Side-chain replacements in a minibinder against a bacterial thiol:disulfide interchange protein

The target is a bacterial thiol:disulfide interchange protein.

Target sequence: MSIRLSASFRSLLLGATCSLLAASIAVADTPAAASATDSARIEGAGAQAVERLARLRPDIPVVRVSASPLPGIVALEVSGGTILYATEDGRYLFAGDLYELTETDLVNVAEAGRVDERREALASIDPASMIIFPATGVRRASINVFTDVDCGYCRKLHLEVPALNAMGIEVRYLGFPRAGVGSESYDRIVSAWCAKDPRDALTRVKAGEDIPAASCDNRIAEHYGLGQTMGVEGTPAIVLEDGRLLPGYVPADRVAAALGLAPEADAGG

Starting minibinder sequence: MSREERREALRRLYLFLMKQKREEMEIYQDAIDYAIEDGGDPREIAAYRRQFNRLKAEYEFLLRSYKRQFQ

Folding the sequences together gives this model.
């Protein structure tokens, strides 16, 4: 914790959602005002690189500028997901991956950045807006599942929720109507979320049952938008607490393995 | 470090980088296979194929570089 009358806060641990919790995570470092100043500086420096690239190579459509861990170097996201790194004046580009050598790993910087952004975005979500199936006994981990109601593999994953819960894994559902906000799937998702017993309603609607139409203040449009921002392109999609994205259906034992929660039975022999 | 040790370190680096790309490709291949089995929403399949193809191109670049240096 750093409480300073001037700017103070912590690292860039929450990408798109960091603003939500900036005040609650207290710290020694340069504060939230310093973080805002750093963001503004990056945008200004990136503007020269973007302007030069747009002038000299309009065939390379930059859609976003962000910080890099290298002083004087910015990250340029090109349409389609490729990351280029550039000097602030835009005179030099690096094409390829940037890796950080750590004590234990070779970490891809662009992928770690996406992972951090997802973790931060998830931290911004009020747990009361999710349908949560808690772990049996002691919670060892949680997963965030973007789900739709007319989705066969979403139903298949849902049938595995009791097994996940028995392994100590809490399942947190976010709504992701693939047909979009305002669709029939959206309305059915809202009805499940707004039901008297949302867990039962979600289970029944995923099984193909009709449920009573219901409405309430809800965050399904926000869930949908956050999923798109995190790179959710279909359902089901699992975002782990650390921000790793598992697209599509993943069986419960592979989810547990991704969390480091191997079955009690030894994998030896 | 000897010249031979540096060359072997570079070889291991290439193999590590290629392995990371292959693991990501497998994730998207599984997502494609499941989407097809689930009724084949063309938009989902197309989105996963774009990610798979991007990763495949990155892998093939690494593989060509590896072959130039070690084969």
């Amino acid at each position: 914790m750093s409480i300073r009358l001037s700017a103070s806060f912590r690292s860039l641990l929450l990408g798109a959602t960091c603003s939500l919790l900036a005040a609650s995570i207290a710290v020694a470092d340069t504060p939230a005002a310093a973080s805002a100043t750093d963001s503004a500086r990056i945008e200004g420096a990136g503007a020269q690189a973007v302007e030069r690239l747009a002038r000299l190579r309009p065939d390379i459509p930059v859609v976003r500028v962000s910080a890099s861990p290298l002083p004087g170097i910015v990250a340029l996201e090109v349409s389609g997901g490729t990351i280029l790194y550039a000097t602030e004046d835009g005179r030099y580009l690096f094409a390829g991956d940037l890796y950080e050598l750590t004590e234990t790993d070779l970490v891809n910087v662009a992928e770690a950045g996406r992972v951090d952004e997802r973790r931060e975005a998830l931290a911004s979500i009020d747990p009361a807006s999710m349908i949560i199936f808690p772990a049996t006994g002691v919670r060892r981990a949680s997963i965030n599942v973007f789900t739709d109601v007319d989705c066969g593999y979403c139903r298949k994953l849902h049938l595995e929720v009791p097994a996940l819960n028995a392994m100590g894994i809490e399942v947190r559902y976010l709504g992701f109507p693939r047909a979009g906000v305002g669709s029939e799937s959206y309305d059915r998702i809202v009805s499940a979320w707004c039901a008297k017993d949302p867990r039962d309603a979600l289970t029944r609607v995923k099984a193909g049952e009709d449920i009573p139409a219901a409405s309430c203040d809800n965050r399904i449009a926000e869930h949908y938008g956050l999923g798109q921002t995190m790179g959710v392109e279909g359902t089901p999609a699992i975002v782990l607490e650390d921000g790793r994205l598992l697209p599509g259906y993943v069986p419960a034992d592979r989810v547990a393995a991704a969390l480091g929660l191997a079955p009690e039975a030894d994998a030896g022999g | 470090m000897s010249r031979e040790e540096r060359r072997e370190a570079l070889r291991r680096l290439y193999l590590f980088l290629m392995k990371q790309k292959r693991e990501e490709m497998e994730i998207y291949q599984d997502a494609i296979d499941y989407a097809i089995e689930d009724g084949g929403d063309p938009r989902e399949i197309a989105a996963y194929r774009r990610q798979f193809n991007r990763l495949k191109a990155e892998y093939e670049f690494l593989l060509r570089s590896y072959k130039r240096q070690f084969q």

All structures and outcomes described here come from computational prediction, and none rests on a measured affinity.

1. Y34Q, in the binder's first helix, improves the modelled interface over the starting design. Tyr34 packs against target Tyr153 and Tyr249. Glutamine keeps this packing, reaches target Gly248 and hydrogen-bonds to the backbone of Tyr249. A flexible amide probably suits the site because it can pair with the main chain while still lying against the rings. This variant becomes the baseline.

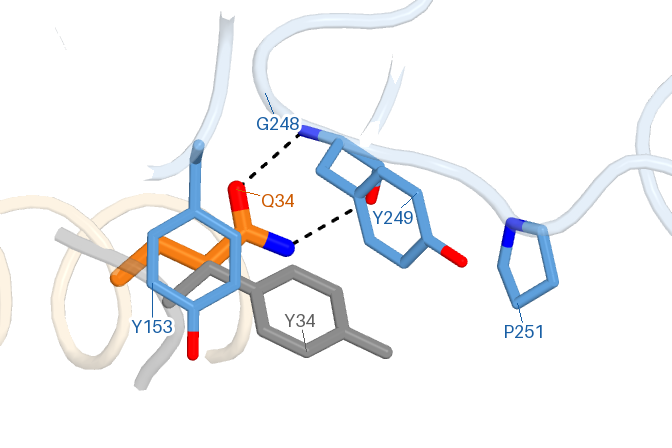
Y34Q near target Tyr153, Gly248 and Tyr249, with the old side chain gray, the new one orange and target residues blue. The close-ups each come from a single predicted structure, whose polar contacts are dashed; the text follows the consensus of the predictions, so the two can differ.

2. A47G, in the second helix, is computed to be favorable. Ala47 rests against target Glu233, which glycine only grazes, and the binder repositions. Binder Arg50 gains a salt bridge to Glu233, and binder Arg43 a hydrogen bond to the backbone of target Arg178. Binder Tyr48 loses its backbone hydrogen bond to target Gly234 and its packing on Pro247. Removing the methyl group may let the helix settle more comfortably. Gly47 is carried forward.

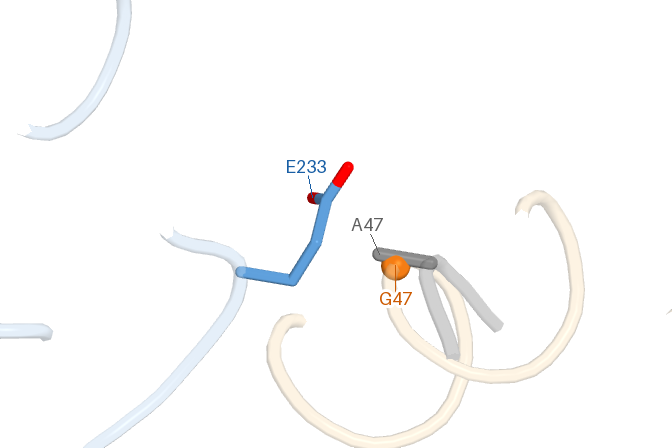
A47G beside target Glu233.

3. L17M leaves the modelled interface essentially unchanged. Leucine and methionine both pack against target Tyr99 from the first helix, suggesting that either hydrophobic shape serves here. The baseline keeps leucine.

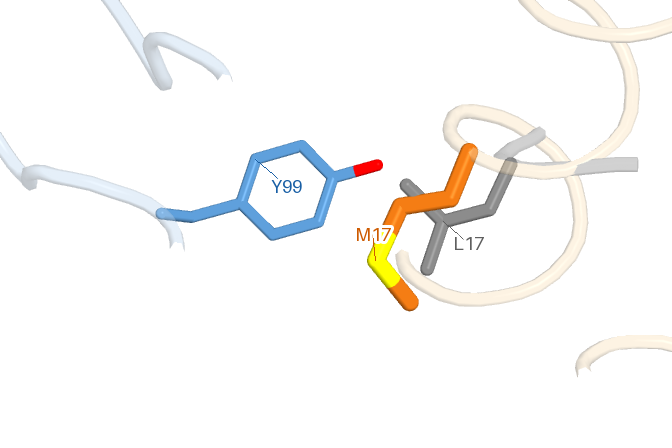
L17M beside target Tyr99.

4. With E44K, the modelled interface deteriorates sharply. Glu44, in the binder's second helix, forms a salt bridge with target Arg178, packs against Arg178 and Gly234, and hydrogen-bonds to the backbone of Thr235. The lysine variant yields no reliable binding geometry, plausibly because it brings a positive charge up to the arginine. Glu44 stays.

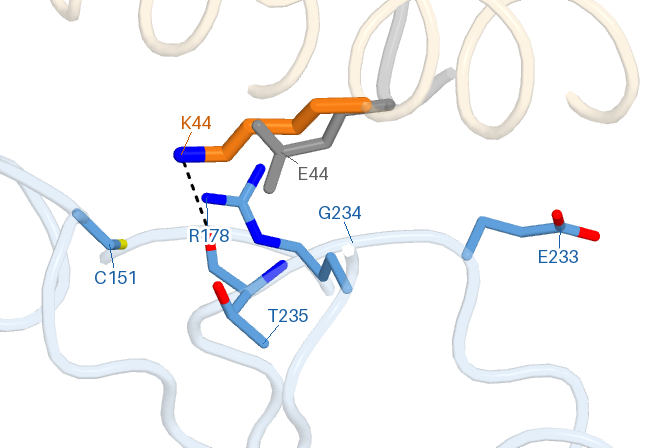
E44K near target Arg178, Gly234 and Thr235.

5. R50K is computed to be neutral. The second-helix arginine forms a salt bridge with target Glu233, whereas lysine lies against target Gly80. That ion pair therefore appears dispensable, at least when another contact takes its place. The baseline is unchanged.

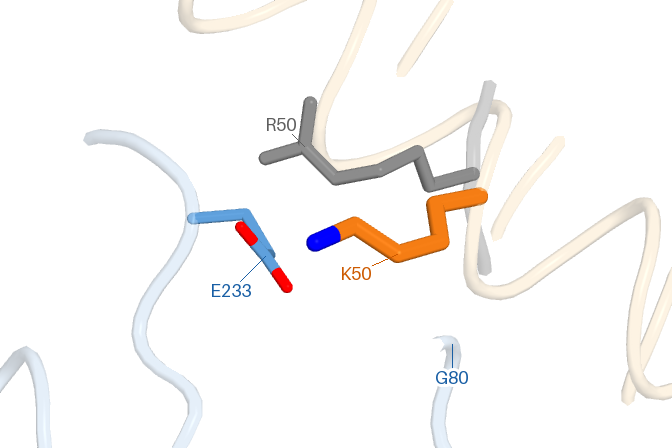
R50K with target Gly80 and Glu233.

6. G47R makes the modelled interface deteriorate. Where glycine scarcely meets target Glu233, arginine packs against it and hydrogen-bonds to its backbone. The binder shifts, however, and its Arg43 loses the hydrogen bond to the backbone of target Arg178. Since glycine also outperforms alanine, room for the helix seems to matter more here than direct contact. Gly47 remains.

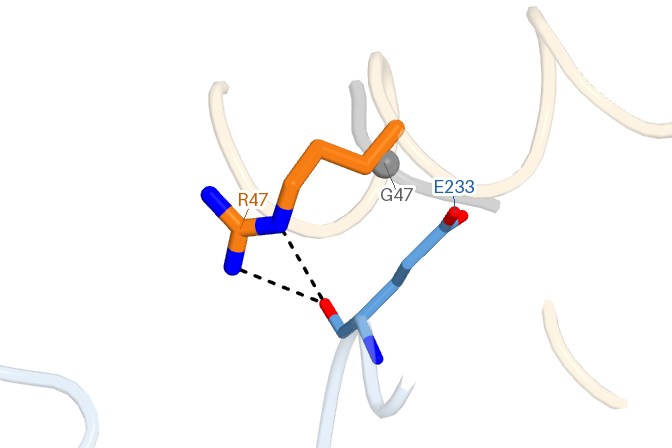
G47R beside target Glu233.

7. E44R is computed to be strongly unfavorable and is discarded. Glutamate's salt bridge to target Arg178 and hydrogen bond to Thr235 give way to a complex that cannot be modelled with confidence. The parallel with lysine suggests that this site rejects long, positively charged side chains.

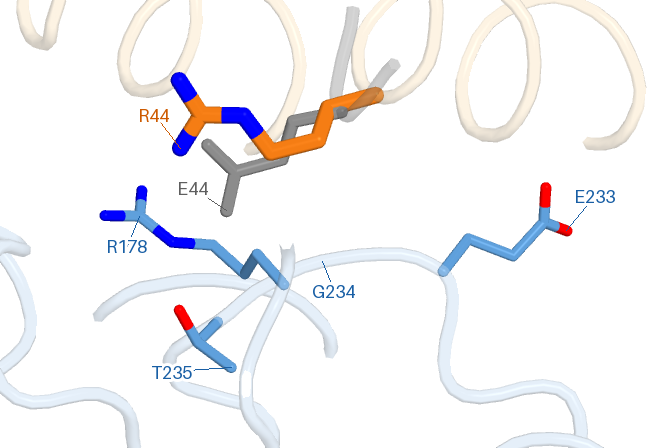
E44R near target Arg178, Gly234 and Thr235.

8. Y48S causes a large deterioration of the modelled interface. From the second helix, Tyr48 packs against target Glu233 and Gly234; with serine, no dependable placement of the binder emerges. Serine keeps a hydroxyl but has neither the reach nor the broad face of the ring, which probably anchors the helix on this loop. Tyrosine is retained.

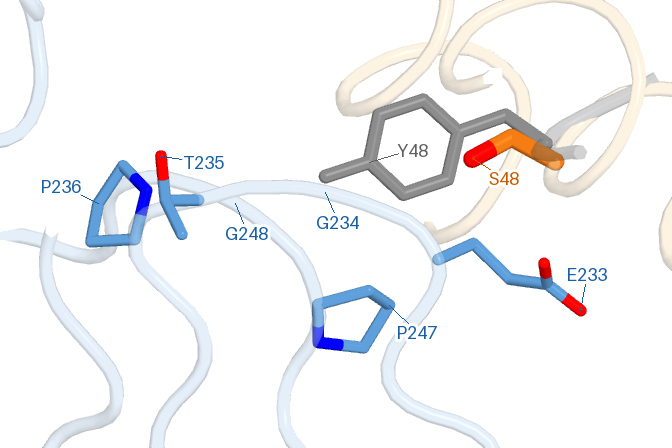
Y48S near the target loop from Glu233 to Pro236, and Pro247.

9. F16H+L17F has little effect on the modelled interface. In the first helix, Phe16 packs against target Leu106, while histidine finds no steady partner. Phe17 keeps leucine's contact with target Tyr99 and extends to Leu106, and binder Arg54 gains packing on target Thr82. The new ring may compensate for the lost one, but the individual effects cannot be separated. Neither replacement is kept.

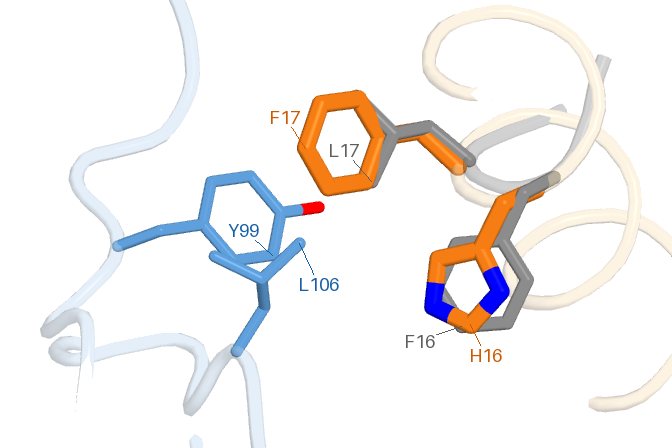
F16H+L17F beside target Tyr99 and Leu106.

10. E44T is computed to be about as favorable as the baseline. Threonine retains only the packing on target Gly234, giving up glutamate's contacts with Arg178 and Thr235. The binder moves, and its Arg43 loses the hydrogen bond to the Arg178 backbone. The salt bridge thus seems optional, and the lysine and arginine results probably reflect the charge or bulk introduced. Glu44 stays in the baseline.

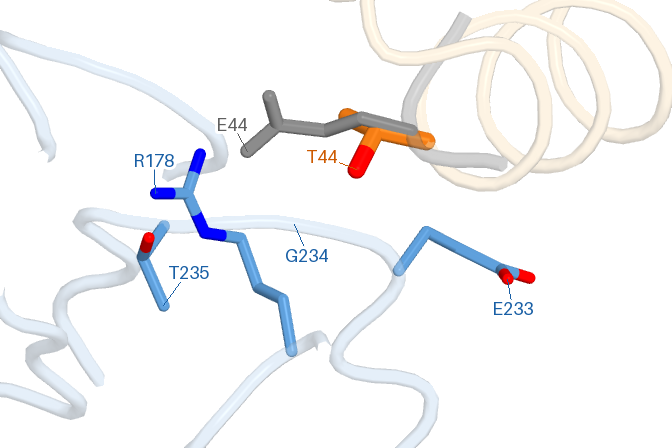
E44T near target Arg178, Gly234 and Thr235.

11. Under E44I, the modelled interface deteriorates. Isoleucine packs against target Arg178 and Gly234 but cannot make glutamate's polar bonds. In the shifted complex, binder Glu37 gains packing on target Tyr153, while binder Asp38 trades its contacts with Gly152 and Tyr153 for a salt bridge to Arg178. Because threonine is tolerated, the likely cost is a larger, wholly nonpolar group in a polar site. The variant is set aside.

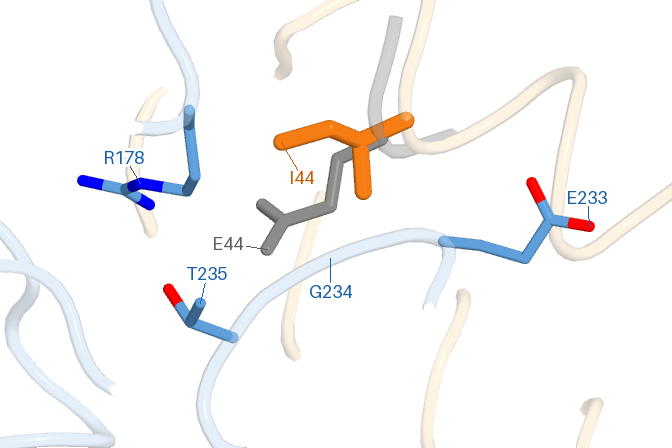
E44I near target Arg178, Gly234 and Thr235.

12. A57H+E58R, both in the second helix, is neutral in the calculation. Neither alanine nor histidine at 57 contacts the target steadily. Glu58 lies near the like charge of target Asp97, whereas arginine forms a salt bridge with it and packs on Gly96. Binder Glu37 also gains packing on target Tyr153. The contacts do not explain why better charge matching brings no net gain, and the pair is not adopted.

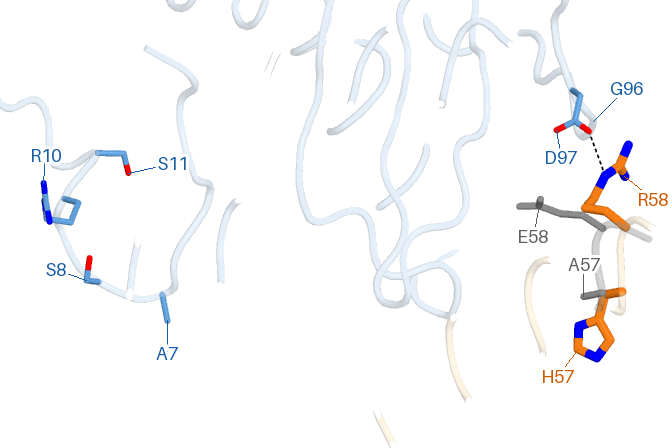
A57H+E58R with target Gly96 and Asp97.

13. D41G leaves the modelled interface about where it was. Asp41, in the loop between the binder's helices, only brushes target Arg178, and glycine makes no lasting contact. The aspartate seems to contribute little despite its complementary charge. The baseline stands.

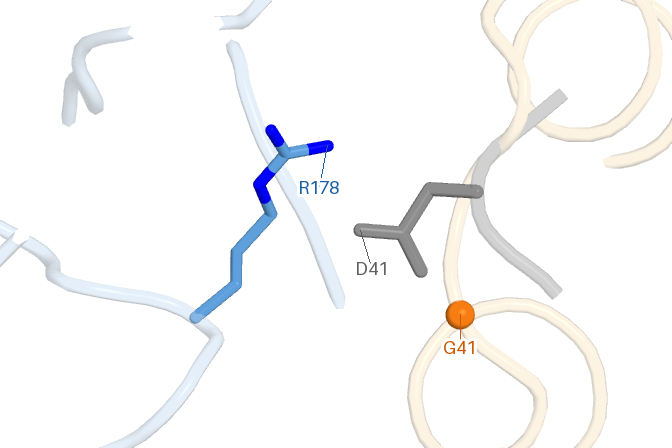
D41G near target Arg178.

14. I27L+A57V improves the modelled interface. Leucine in the first helix packs on target Pro247, as isoleucine does, and valine lightly touches target Thr82, where alanine has no steady contact. As the binder shifts, its Tyr48, Arg54 and Phe61 gain packing on target Pro247, Thr82 and Ala95, respectively. Binder Phe16 leaves target Leu106, and binder Arg43 loses its bond to the Arg178 backbone. Better seating of the second helix may explain the gain, but neither replacement can be credited alone. Both enter the baseline.

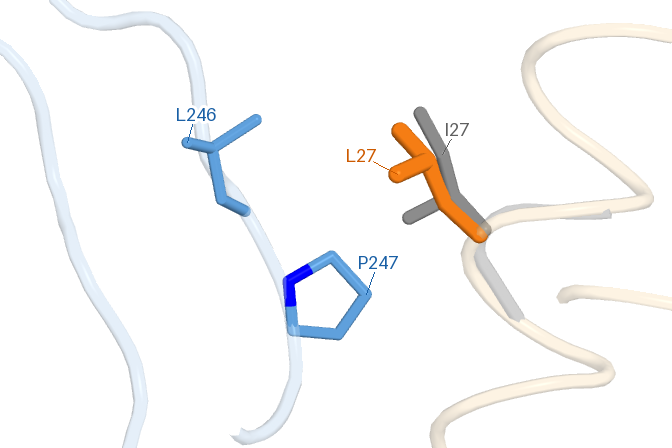
I27L near target Leu246 and Pro247, with the old binder laid onto the new pose.

15. L13A+L17M, in the first helix, produces no appreciable computed change. Leucine and alanine at 13 both make only glancing contact with target Leu106, while Met17 adds Leu106 to leucine's packing on Tyr99. The binder moves, restoring its Phe16 to Leu106 but drawing its Arg54 and Phe61 away from target Thr82 and Ala95. These gains and losses may cancel. Both leucines stay.

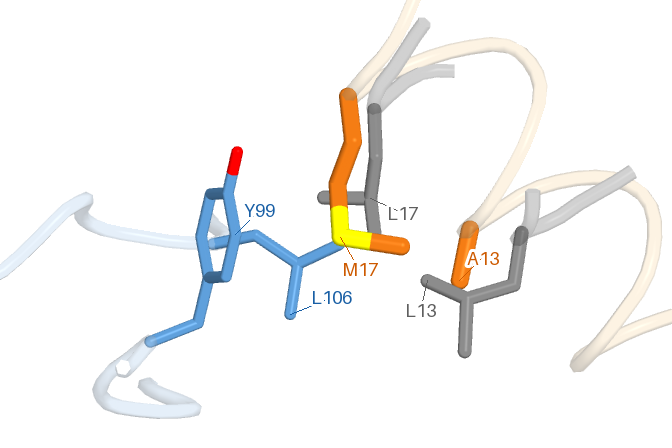
L13A+L17M beside target Tyr99 and Leu106.

16. D41P is computed to be favorable. In the current baseline Asp41 has no steady target contact, whereas proline packs against target Arg178. The binder shifts, and its Tyr48 loses contact with target Pro247. Since glycine was neutral on an earlier baseline, the benefit probably comes from proline's packing or its stiffening of the loop, rather than from removing the charge. Pro41 is carried forward.

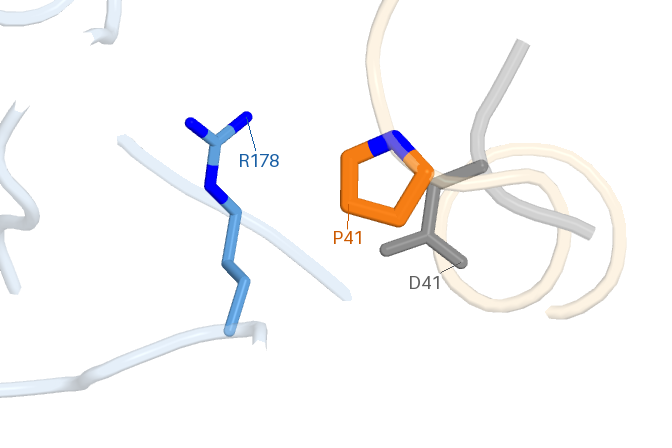
D41P beside target Arg178.

17. E23D makes no real difference to the modelled interface. Neither acid at this first-helix position contacts the target consistently, so shortening the side chain has little to disturb. Glu23 is retained.

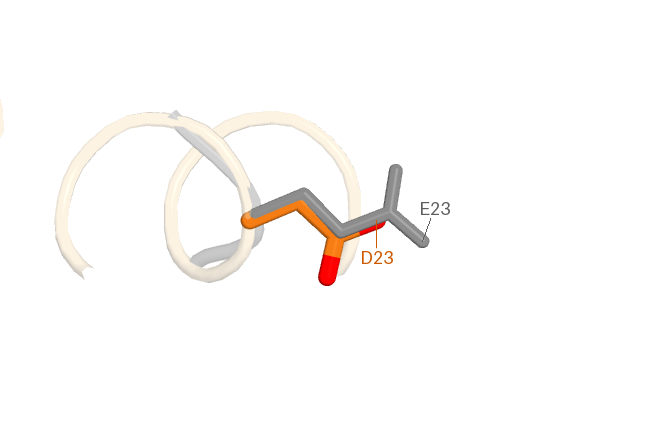
E23D, with no target residue close enough to be drawn.

The best design is variant 16, carrying I27L+Y34Q+D41P+A47G+A57V. Its interface is predicted with confidence and is computed to be far more favorable than that of the starting design.

Final sequence: MSREERREALRRLYLFLMKQKREEMELYQDAIDQAIEDGGPPREIAGYRRQFNRLKVEYEFLLRSYKRQFQ

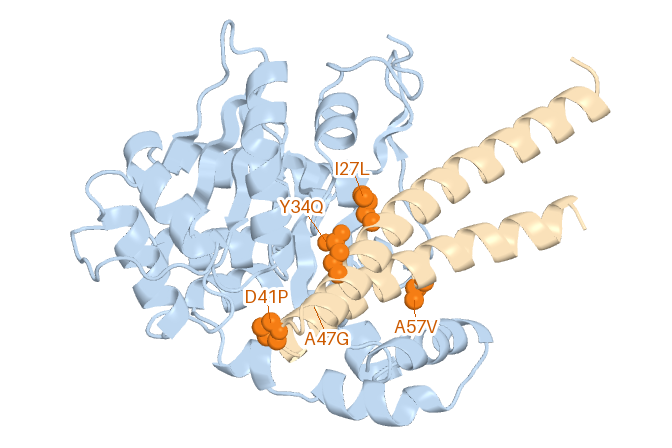
The final complex, with the target pale blue, the binder pale orange and side chains that differ from the start as orange spheres.

The predictions favor a binder fitted closely to the target's loops. Binder position 48 calls for a large side chain such as tyrosine against target Glu233 and Gly234, with glycine beside it at 47. Position 44 suits glutamate facing target Arg178 and Thr235, though threonine is tolerated, and position 41 favors proline against Arg178. At 34, glutamine combines packing on target Tyr153 with a hydrogen bond to the Tyr249 backbone. Leu27 and Val57 are favored as a pair.

Other modelled contacts support these positions but are not tested by replacement. Binder Tyr28 and Ala31 join Leu27 on target Pro247, binder Glu37 and Asp38 hydrogen-bond to the target's Gly152–Tyr153 segment, and binder Lys21 pairs with target Asp97. Position 17 accepts each hydrophobic side chain tried against target Tyr99.

The predictions argue against lysine, arginine or isoleucine at binder position 44, added bulk at 47, and shrinking Tyr48 to serine. An extra contact or salt bridge does not by itself ensure a better modelled interface.